# Mutating an antibody Fv against an archaeal pyridoxamine 5'-phosphate oxidase family protein

The starting design was an antibody Fv docked against loops and neighboring helices of a pyridoxamine 5'-phosphate oxidase family protein from a Nitrososphaeria archaeon.

Target sequence: MELVKFSKAESEFILKNEVCRLASITPDGKPHVVPICYIYHDGFFYMVTDLGTAKLRNIKNNPEVSVLIDTYKPNKAVLMWGRADVLTEGEEFKEISNLFFKRFYWARMDRWDEGEAALIKFKPVKKVSWGLK

Starting Fv: VH: EVQLQESGPSLVKPSQTLSLTCSVTGDSVTSTLWSWIRKFPGNKLEYMGYINFDGKTYYHPSLKSRISITRDTSKNQYYLQLNSVTTEDTATYYCARRSLEYWGQGTSVTVSS VL: DIVLTQSPATLSVTPGDSVSLSCRASQSISDYLHWYQQKSHESPRLLIKYTDILESGIPSRFSGSGSGTDFTLSINSVETEDFGMYFCQQRDSRPRTFGGGTKLEIK

In silico complex, binder last:
Amino acid sequence: MELVKFSKAESEFILKNEVCRLASITPDGKPHVVPICYIYHDGFFYMVTDLGTAKLRNIKNNPEVSVLIDTYKPNKAVLMWGRADVLTEGEEFKEISNLFFKRFYWARMDRWDEGEAALIKFKPVKKVSWGLK
Amino acid sequence: EVQLQESGPSLVKPSQTLSLTCSVTGDSVTSTLWSWIRKFPGNKLEYMGYINFDGKTYYHPSLKSRISITRDTSKNQYYLQLNSVTTEDTATYYCARRSLEYWGQGTSVTVSS
Amino acid sequence: DIVLTQSPATLSVTPGDSVSLSCRASQSISDYLHWYQQKSHESPRLLIKYTDILESGIPSRFSGSGSGTDFTLSINSVETEDFGMYFCQQRDSRPRTFGGGTKLEIK
């Protein structure tokens, strides 16, 4: 319902960076965090993962996630909380996959069709940031 | 070292159900999507459908009323059922992994009275 | 359904010749075109994915090119093990379809 709005500085930082930290909850309630490439598109963050991974199982069991985008020098960050959905097929999957192929060389060289990978679609509902205007 | 092996009858009578098994080694049937493809006499290939890591299926529209793809994760196998076969279903049937980078050896099925 | 038309149906060559096999799509499929080889009594073997990406373990004499509706598989200096059938496949739109094949045979 309500969309998180980013400042100009936050938006520029998000678009400039390529890697975030994705935190998810294991089925037994433990934290799990991994680095992952993302694309910000139309108010959502999209990440791609292989099928059958731990992060995918975690999200299918509990869609609550946290996403951190950060740098050290300079010290800047955007931390977000929200829910993630998993896409494996359909027009949105194809559209976003093509954005990955345009943006990332590793994706162009090892491309995927519908059903061959999973897209994690993250909707932020709360954010905080530091080091940004 | 992913290997796939088809098994099942080589002869099926018209109107019966064709049932084939694909046994997978070197990978899990829950790790990715798994396909069935057939090759007709005359070298025409048809992509029949798949079962994905989460159990969701896709079927070729012309087969949708007759086809079923299922799996047994404990045996690491997946299955093709094709109901109400006719002689036009005579083909070599293949199972294959994800991007079709691994194929089984194929099993020849003849539909005849 | 997207129709893939392969030509020629049969290509007779001497080992050492360089050849090109054509695959034409009935509508644009971007670069979502794959190539397979099938030798007698064997399963199909993936050669090239997404028009021009060579599958691991495939000899560098194989290459692919094209986009949209017009695609080519090239074999530089055909070897005796290259004879057999060649199929293209599109995965842009469902149902996923194959071409009718080109038979590469010894002259």

Numbering runs sequentially along each chain and follows no antibody scheme. Both chains met the target's acid-rich loop from Asp110 to Glu116. The light chain also reached target Glu89, Lys94, Asn98 and Met109, while heavy-chain CDR-H2 lay against target Leu51, Leu56, Lys60 and Glu89.

All structures here were computer models, and every binding effect was estimated from them rather than measured. Each round was compared with the parent, meaning the best design up to that point.

## Round 1: light-chain Y50E + I53V

In CDR-L2, Tyr50 rested against target Arg111 and Asp113 and hydrogen-bonded to the latter's side chain and backbone. Ile53 leaned on target Met109. The pair of mutations was predicted to be severely damaging, and no reliable docking emerged. Glutamate may have been repelled by target Asp113, though the smaller valine could also have contributed.

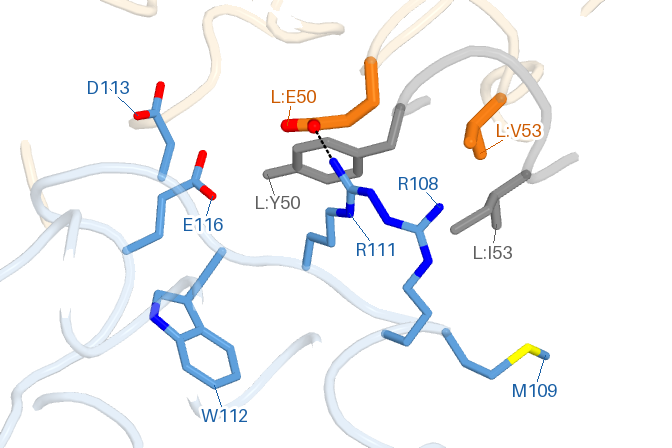
Light-chain Y50E + I53V near target Met109, Arg111 and Asp113, with old side chains gray, new ones orange and target residues blue. Each close-up shows one of several predicted models, with close polar atoms joined by dashes; the discussion ignores those that don't recur across predictions.

## Round 2: light-chain R94F

Arg94 in CDR-L3 formed salt bridges with target Glu89 and Glu114. With phenylalanine there, the Fv was predicted to bind far worse and could not be placed with confidence. A neutral ring presumably left both carboxylates without their positive partner.

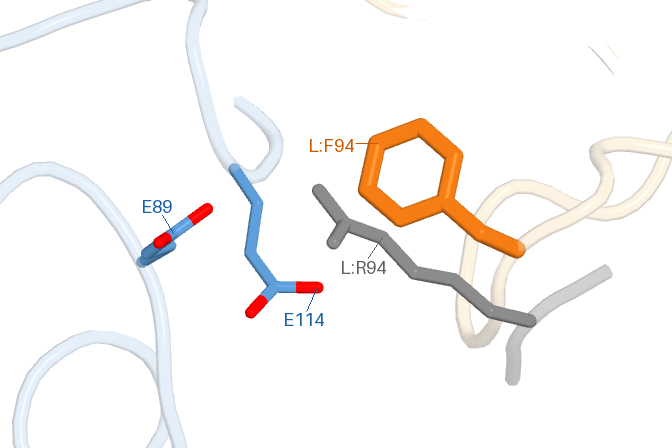
Light-chain R94F beside target Glu89 and Glu114.

## Round 3: light-chain Y32R + D92Q

Tyr32 in CDR-L1 hydrogen-bonded to target Asn98, and the backbone of Asp92 in CDR-L3 bonded to target Lys94. Together the mutations were predicted to stabilize the complex, and this variant became the parent.

Both bonds survived, and Arg32 added a salt bridge to target Asp113 and a hydrogen bond to the target's Trp112 backbone. Light-chain His34 and Tyr50 gained bonds to target Asp113 and the Arg111 backbone, respectively. Both mutations made the Fv more positive, which plausibly suited the acidic loop, but neither was tested alone.

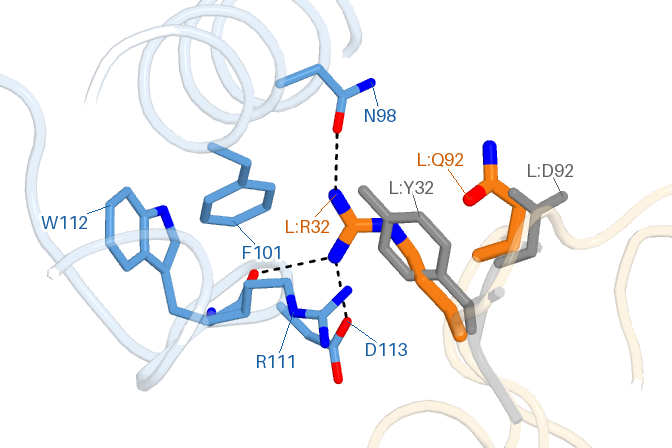
Light-chain Y32R + D92Q near target Asn98, Trp112 and Asp113.

## Round 4: heavy-chain N52F

Asn52 in CDR-H2 hydrogen-bonded to the backbone of target Gly115. Its replacement was computed to be highly unfavorable, leaving no trustworthy binding mode. Phenylalanine cannot make that side-chain bond and may have been too bulky so close to the target's main chain.

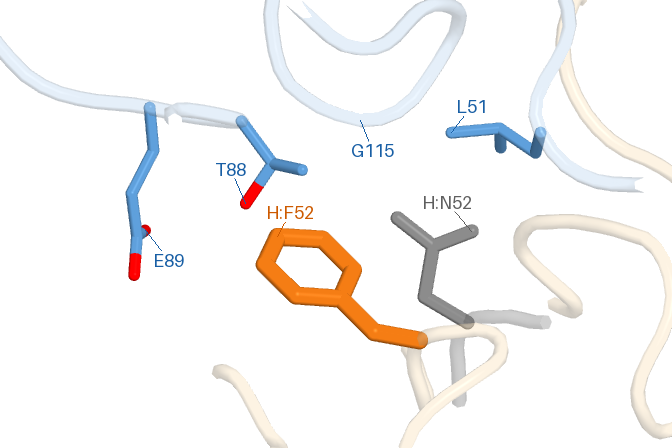
Heavy-chain N52F near target Glu89 and Gly115.

## Round 5: heavy-chain T32N

Thr32 in CDR-H1 only grazed target Leu51. Asparagine was expected to help, so it was carried forward. Its contact with target Leu51 was just as faint, and the contacts did not explain the gain.

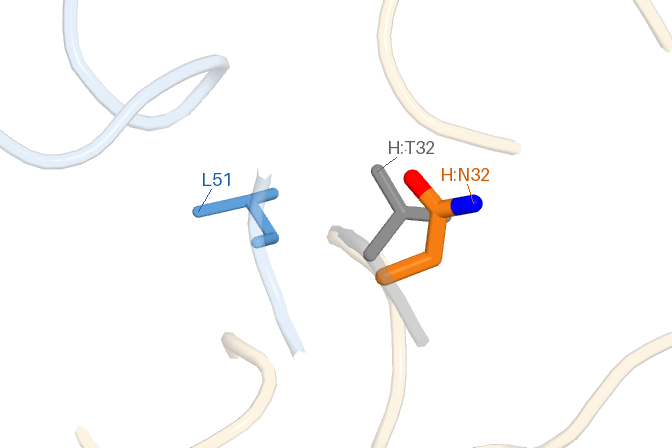
Heavy-chain T32N next to target Leu51.

## Round 6: light-chain Y50L

By now Tyr50 lay along target Arg111, Trp112 and Asp113, hydrogen-bonding to the backbone at Arg111 and Asp113 and to the side chains of Asp113 and Glu116. Leucine was predicted to bind worse, and the parent stood.

Leu50 touched the same three-residue stretch but kept only a bond from its own backbone to target Arg111. Despite some new packing nearby, heavy-chain Asn52 lost its bond to target Gly115, and light-chain Arg91 its salt bridge to target Glu116. Filling the space was apparently not enough without tyrosine's hydrogen bonding.

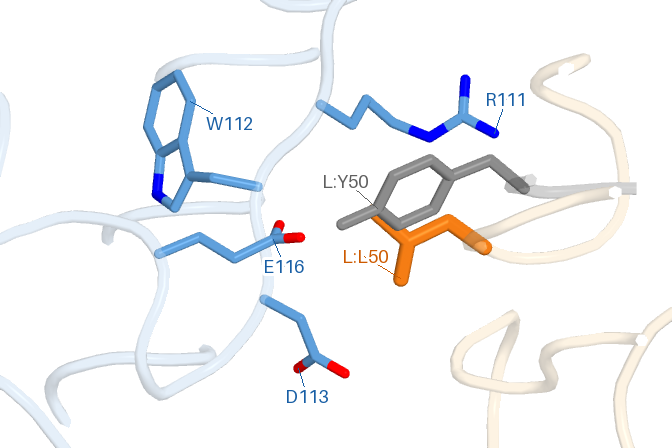
Light-chain Y50L with target Arg111, Trp112, Asp113 and Glu116.

## Round 7: light-chain R32E + Y50E

Arg32 engaged target Asn98, Trp112 and Asp113, while Tyr50 bonded to target Arg111, Asp113 and Glu116. This combination was predicted to destabilize the complex severely, and modelling gave no dependable pose. Two new carboxylates around target Asp113 probably turned attraction into repulsion, although their separate shares were unknown.

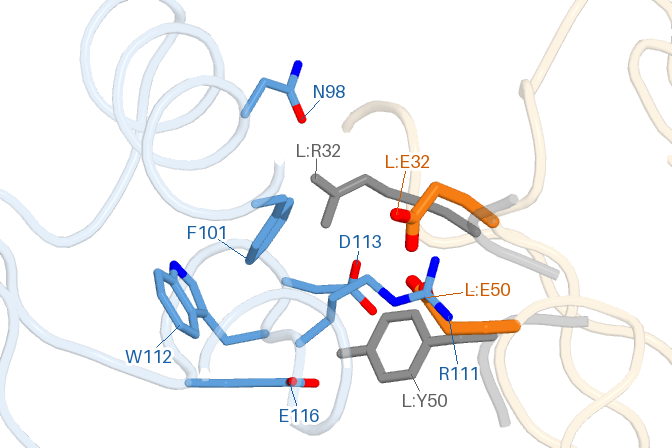
Light-chain R32E + Y50E laid onto the parent's pose, near target Asn98, Asp113 and Glu116.

## Round 8: heavy-chain Y50R

The heavy chain's own Tyr50, in CDR-H2, had been modelled hydrogen-bonding to target Glu89. Arginine was expected to hurt badly, and the docking became uncertain. A nearby acid evidently did not guarantee a useful salt bridge. Perhaps the ring supported the surrounding loops, or the new charge crowded light-chain Arg94.

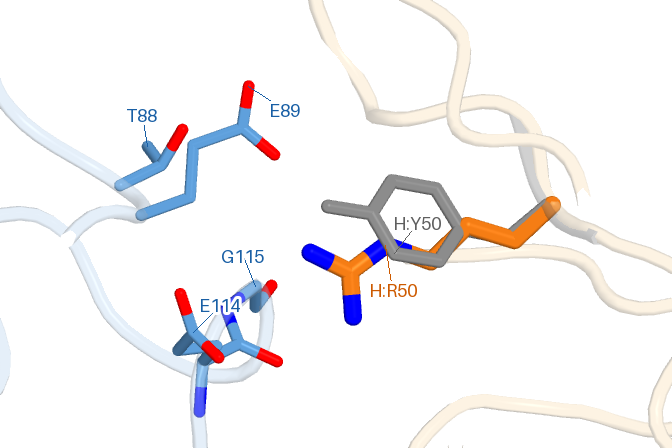
Heavy-chain Y50R laid onto the parent's pose, near target Glu89 and Glu114.

## Round 9: heavy-chain F53Y

Phe53 in CDR-H2 sat against target Leu51 and Leu56. Adding a hydroxyl was predicted to be advantageous, making this the new parent. Tyr53 kept both leucine contacts and also reached target Gly52. No new hydrogen bond appeared, so the benefit likely came from covering more of the patch.

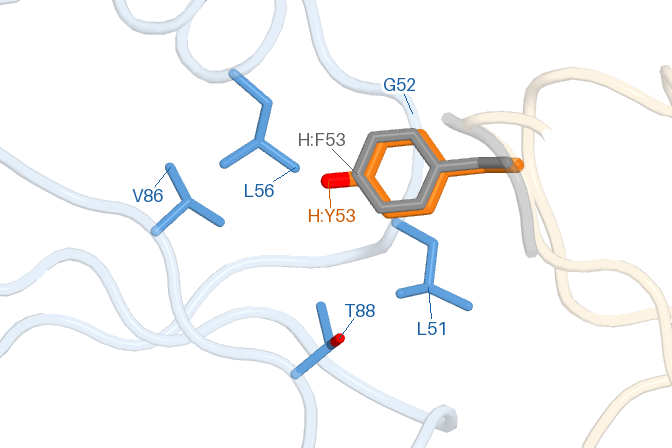
Heavy-chain F53Y with target Leu51, Gly52 and Leu56.

## Round 10: heavy-chain S99G + light-chain R94F

Heavy-chain Ser99 in CDR-H3 just brushed target Glu116. Light-chain Arg94 paired with target Glu89 and rested against target Glu114. The double mutant was predicted to bind much worse.

Neither new residue held a consistent contact with the target. Heavy-chain Tyr58 picked up target Glu89 and heavy-chain Asp54 bridged to target Lys60, but contacts with target Gly52, Asp113 and Gly115 were lost. Given round 2, the missing arginine was the likelier cause.

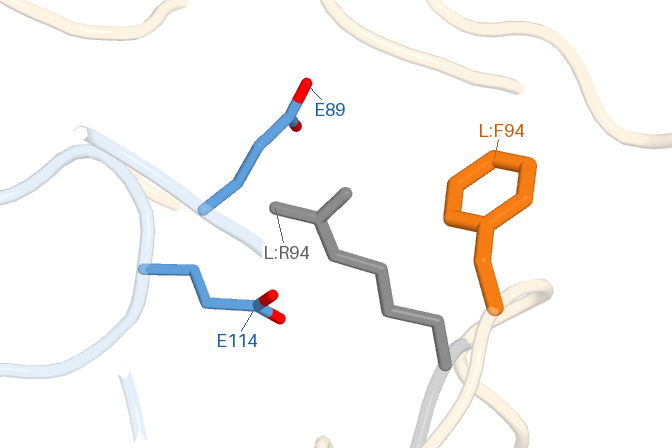
Light-chain R94F with target Glu89 and Glu114.

## Round 11: heavy-chain R98E + S99G

In CDR-H3, Arg98 lay against target Glu116 and hydrogen-bonded to its backbone, while Ser99 made only marginal contact with that residue. Changing both was computed to be strongly unfavorable, with no credible complex. Charge reversal beside a glutamate could explain this, but glycine might also have loosened the CDR.

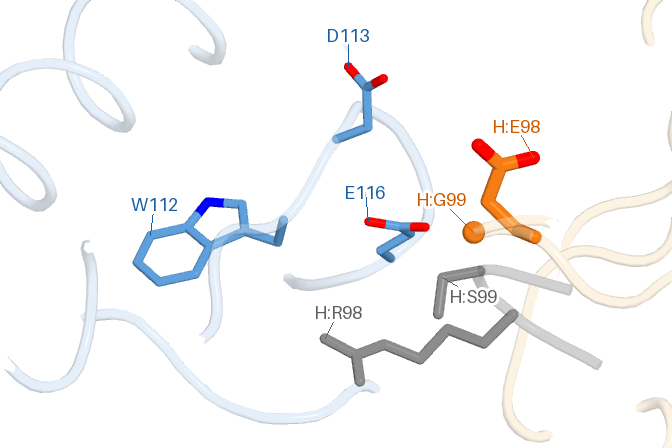
Heavy-chain R98E + S99G near target Asp113 and Glu116.

## Round 12: light-chain R94F

This mutation was now made alone in the current parent, where Arg94 bridged to target Glu89 and touched target Glu114. Once more it was predicted to be very damaging.

Phe94 still touched target Glu114, but the Glu89 salt bridge was gone, as was heavy-chain Arg98's bond to the target's Glu116 backbone. A new bridge from light-chain Arg96 to target Glu116 did not compensate. A large loss therefore did not require heavy-chain S99G, and position 94 seemed to need its charge.

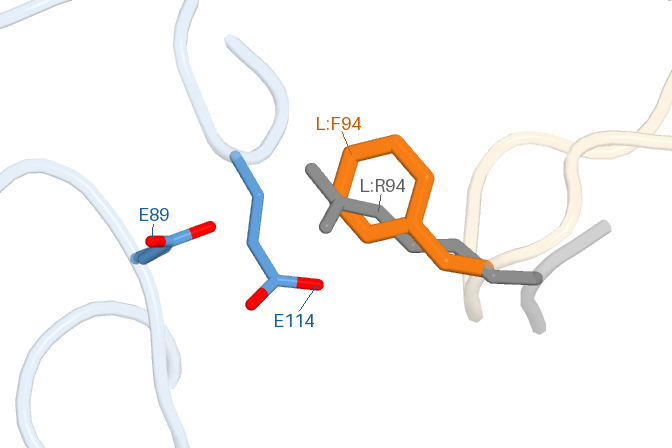
Light-chain R94F facing target Glu89 and Glu114.

## Round 13: heavy-chain Y53L

Tyr53 covered target Leu51, Gly52 and Leu56. The leucine variant was predicted to bind far worse and had no convincing placement. Since phenylalanine and tyrosine both docked here, the patch seemed to need the reach and flat face of a ring, beyond hydrophobicity alone.

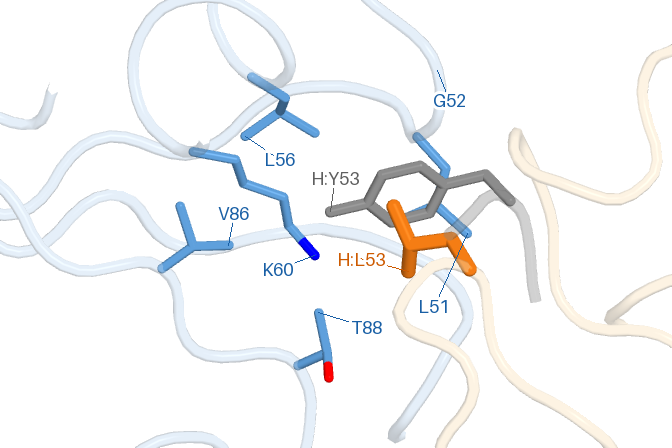
Heavy-chain Y53L near target Leu51, Gly52 and Leu56.

## Round 14: heavy-chain R98E

Arg98, with its packing and backbone bond at target Glu116, was changed while Ser99 stayed. The single mutation was expected to hurt severely, and again no reliable pose resulted. It was thus enough to account for round 11, probably by removing a hydrogen-bond donor and bringing like charges together.

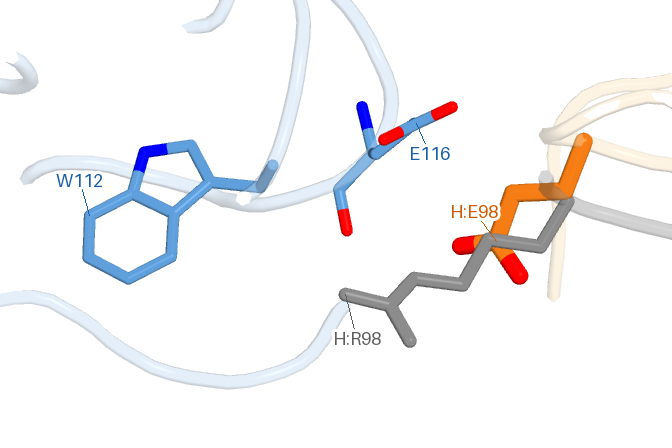
Heavy-chain R98E near target Trp112 and Glu116.

## The final design and what the target wants

The best design came from round 9 and carried light-chain Y32R + D92Q and heavy-chain T32N + F53Y. It was predicted to bind far better than the start, although its modelled interface was only moderately confident.

Final Fv: VH: EVQLQESGPSLVKPSQTLSLTCSVTGDSVTSNLWSWIRKFPGNKLEYMGYINYDGKTYYHPSLKSRISITRDTSKNQYYLQLNSVTTEDTATYYCARRSLEYWGQGTSVTVSS VL: DIVLTQSPATLSVTPGDSVSLSCRASQSISDRLHWYQQKSHESPRLLIKYTDILESGIPSRFSGSGSGTDFTLSINSVETEDFGMYFCQQRQSRPRTFGGGTKLEIK

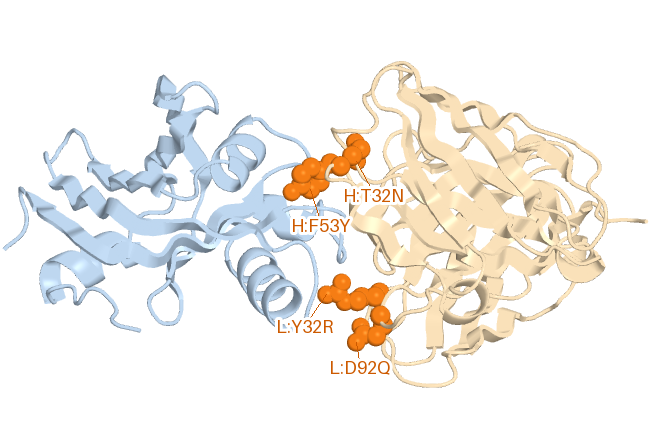
The final complex, with the target pale blue, the Fv pale orange and side chains differing from the start as orange spheres.

The predictions favored positive side chains facing the target's acids: light-chain Arg32 at Asp113, light-chain Arg94 at Glu89 and heavy-chain Arg98 at Glu116. Untested partners in the final model included light-chain Arg91 at target Asp113 and Glu116, heavy-chain Lys56 at target Glu89, and light-chain Asp31 at target Arg111.

They also favored hydrogen-bonding side chains along the target's loop backbone, namely light-chain Tyr50 at Asp113 and heavy-chain Asn52 at Gly115. The target's Leu51, Gly52 and Leu56 patch was best served by an aromatic ring at heavy-chain 53, preferably tyrosine. Asparagine was preferred at heavy-chain 32, for unclear reasons.

The predictions argued against new glutamates facing the acidic loop, purely hydrophobic replacements for its polar partners, and leucine at heavy-chain 53. Positive charge also had to be well placed, since tyrosine was strongly favored over arginine at heavy-chain 50.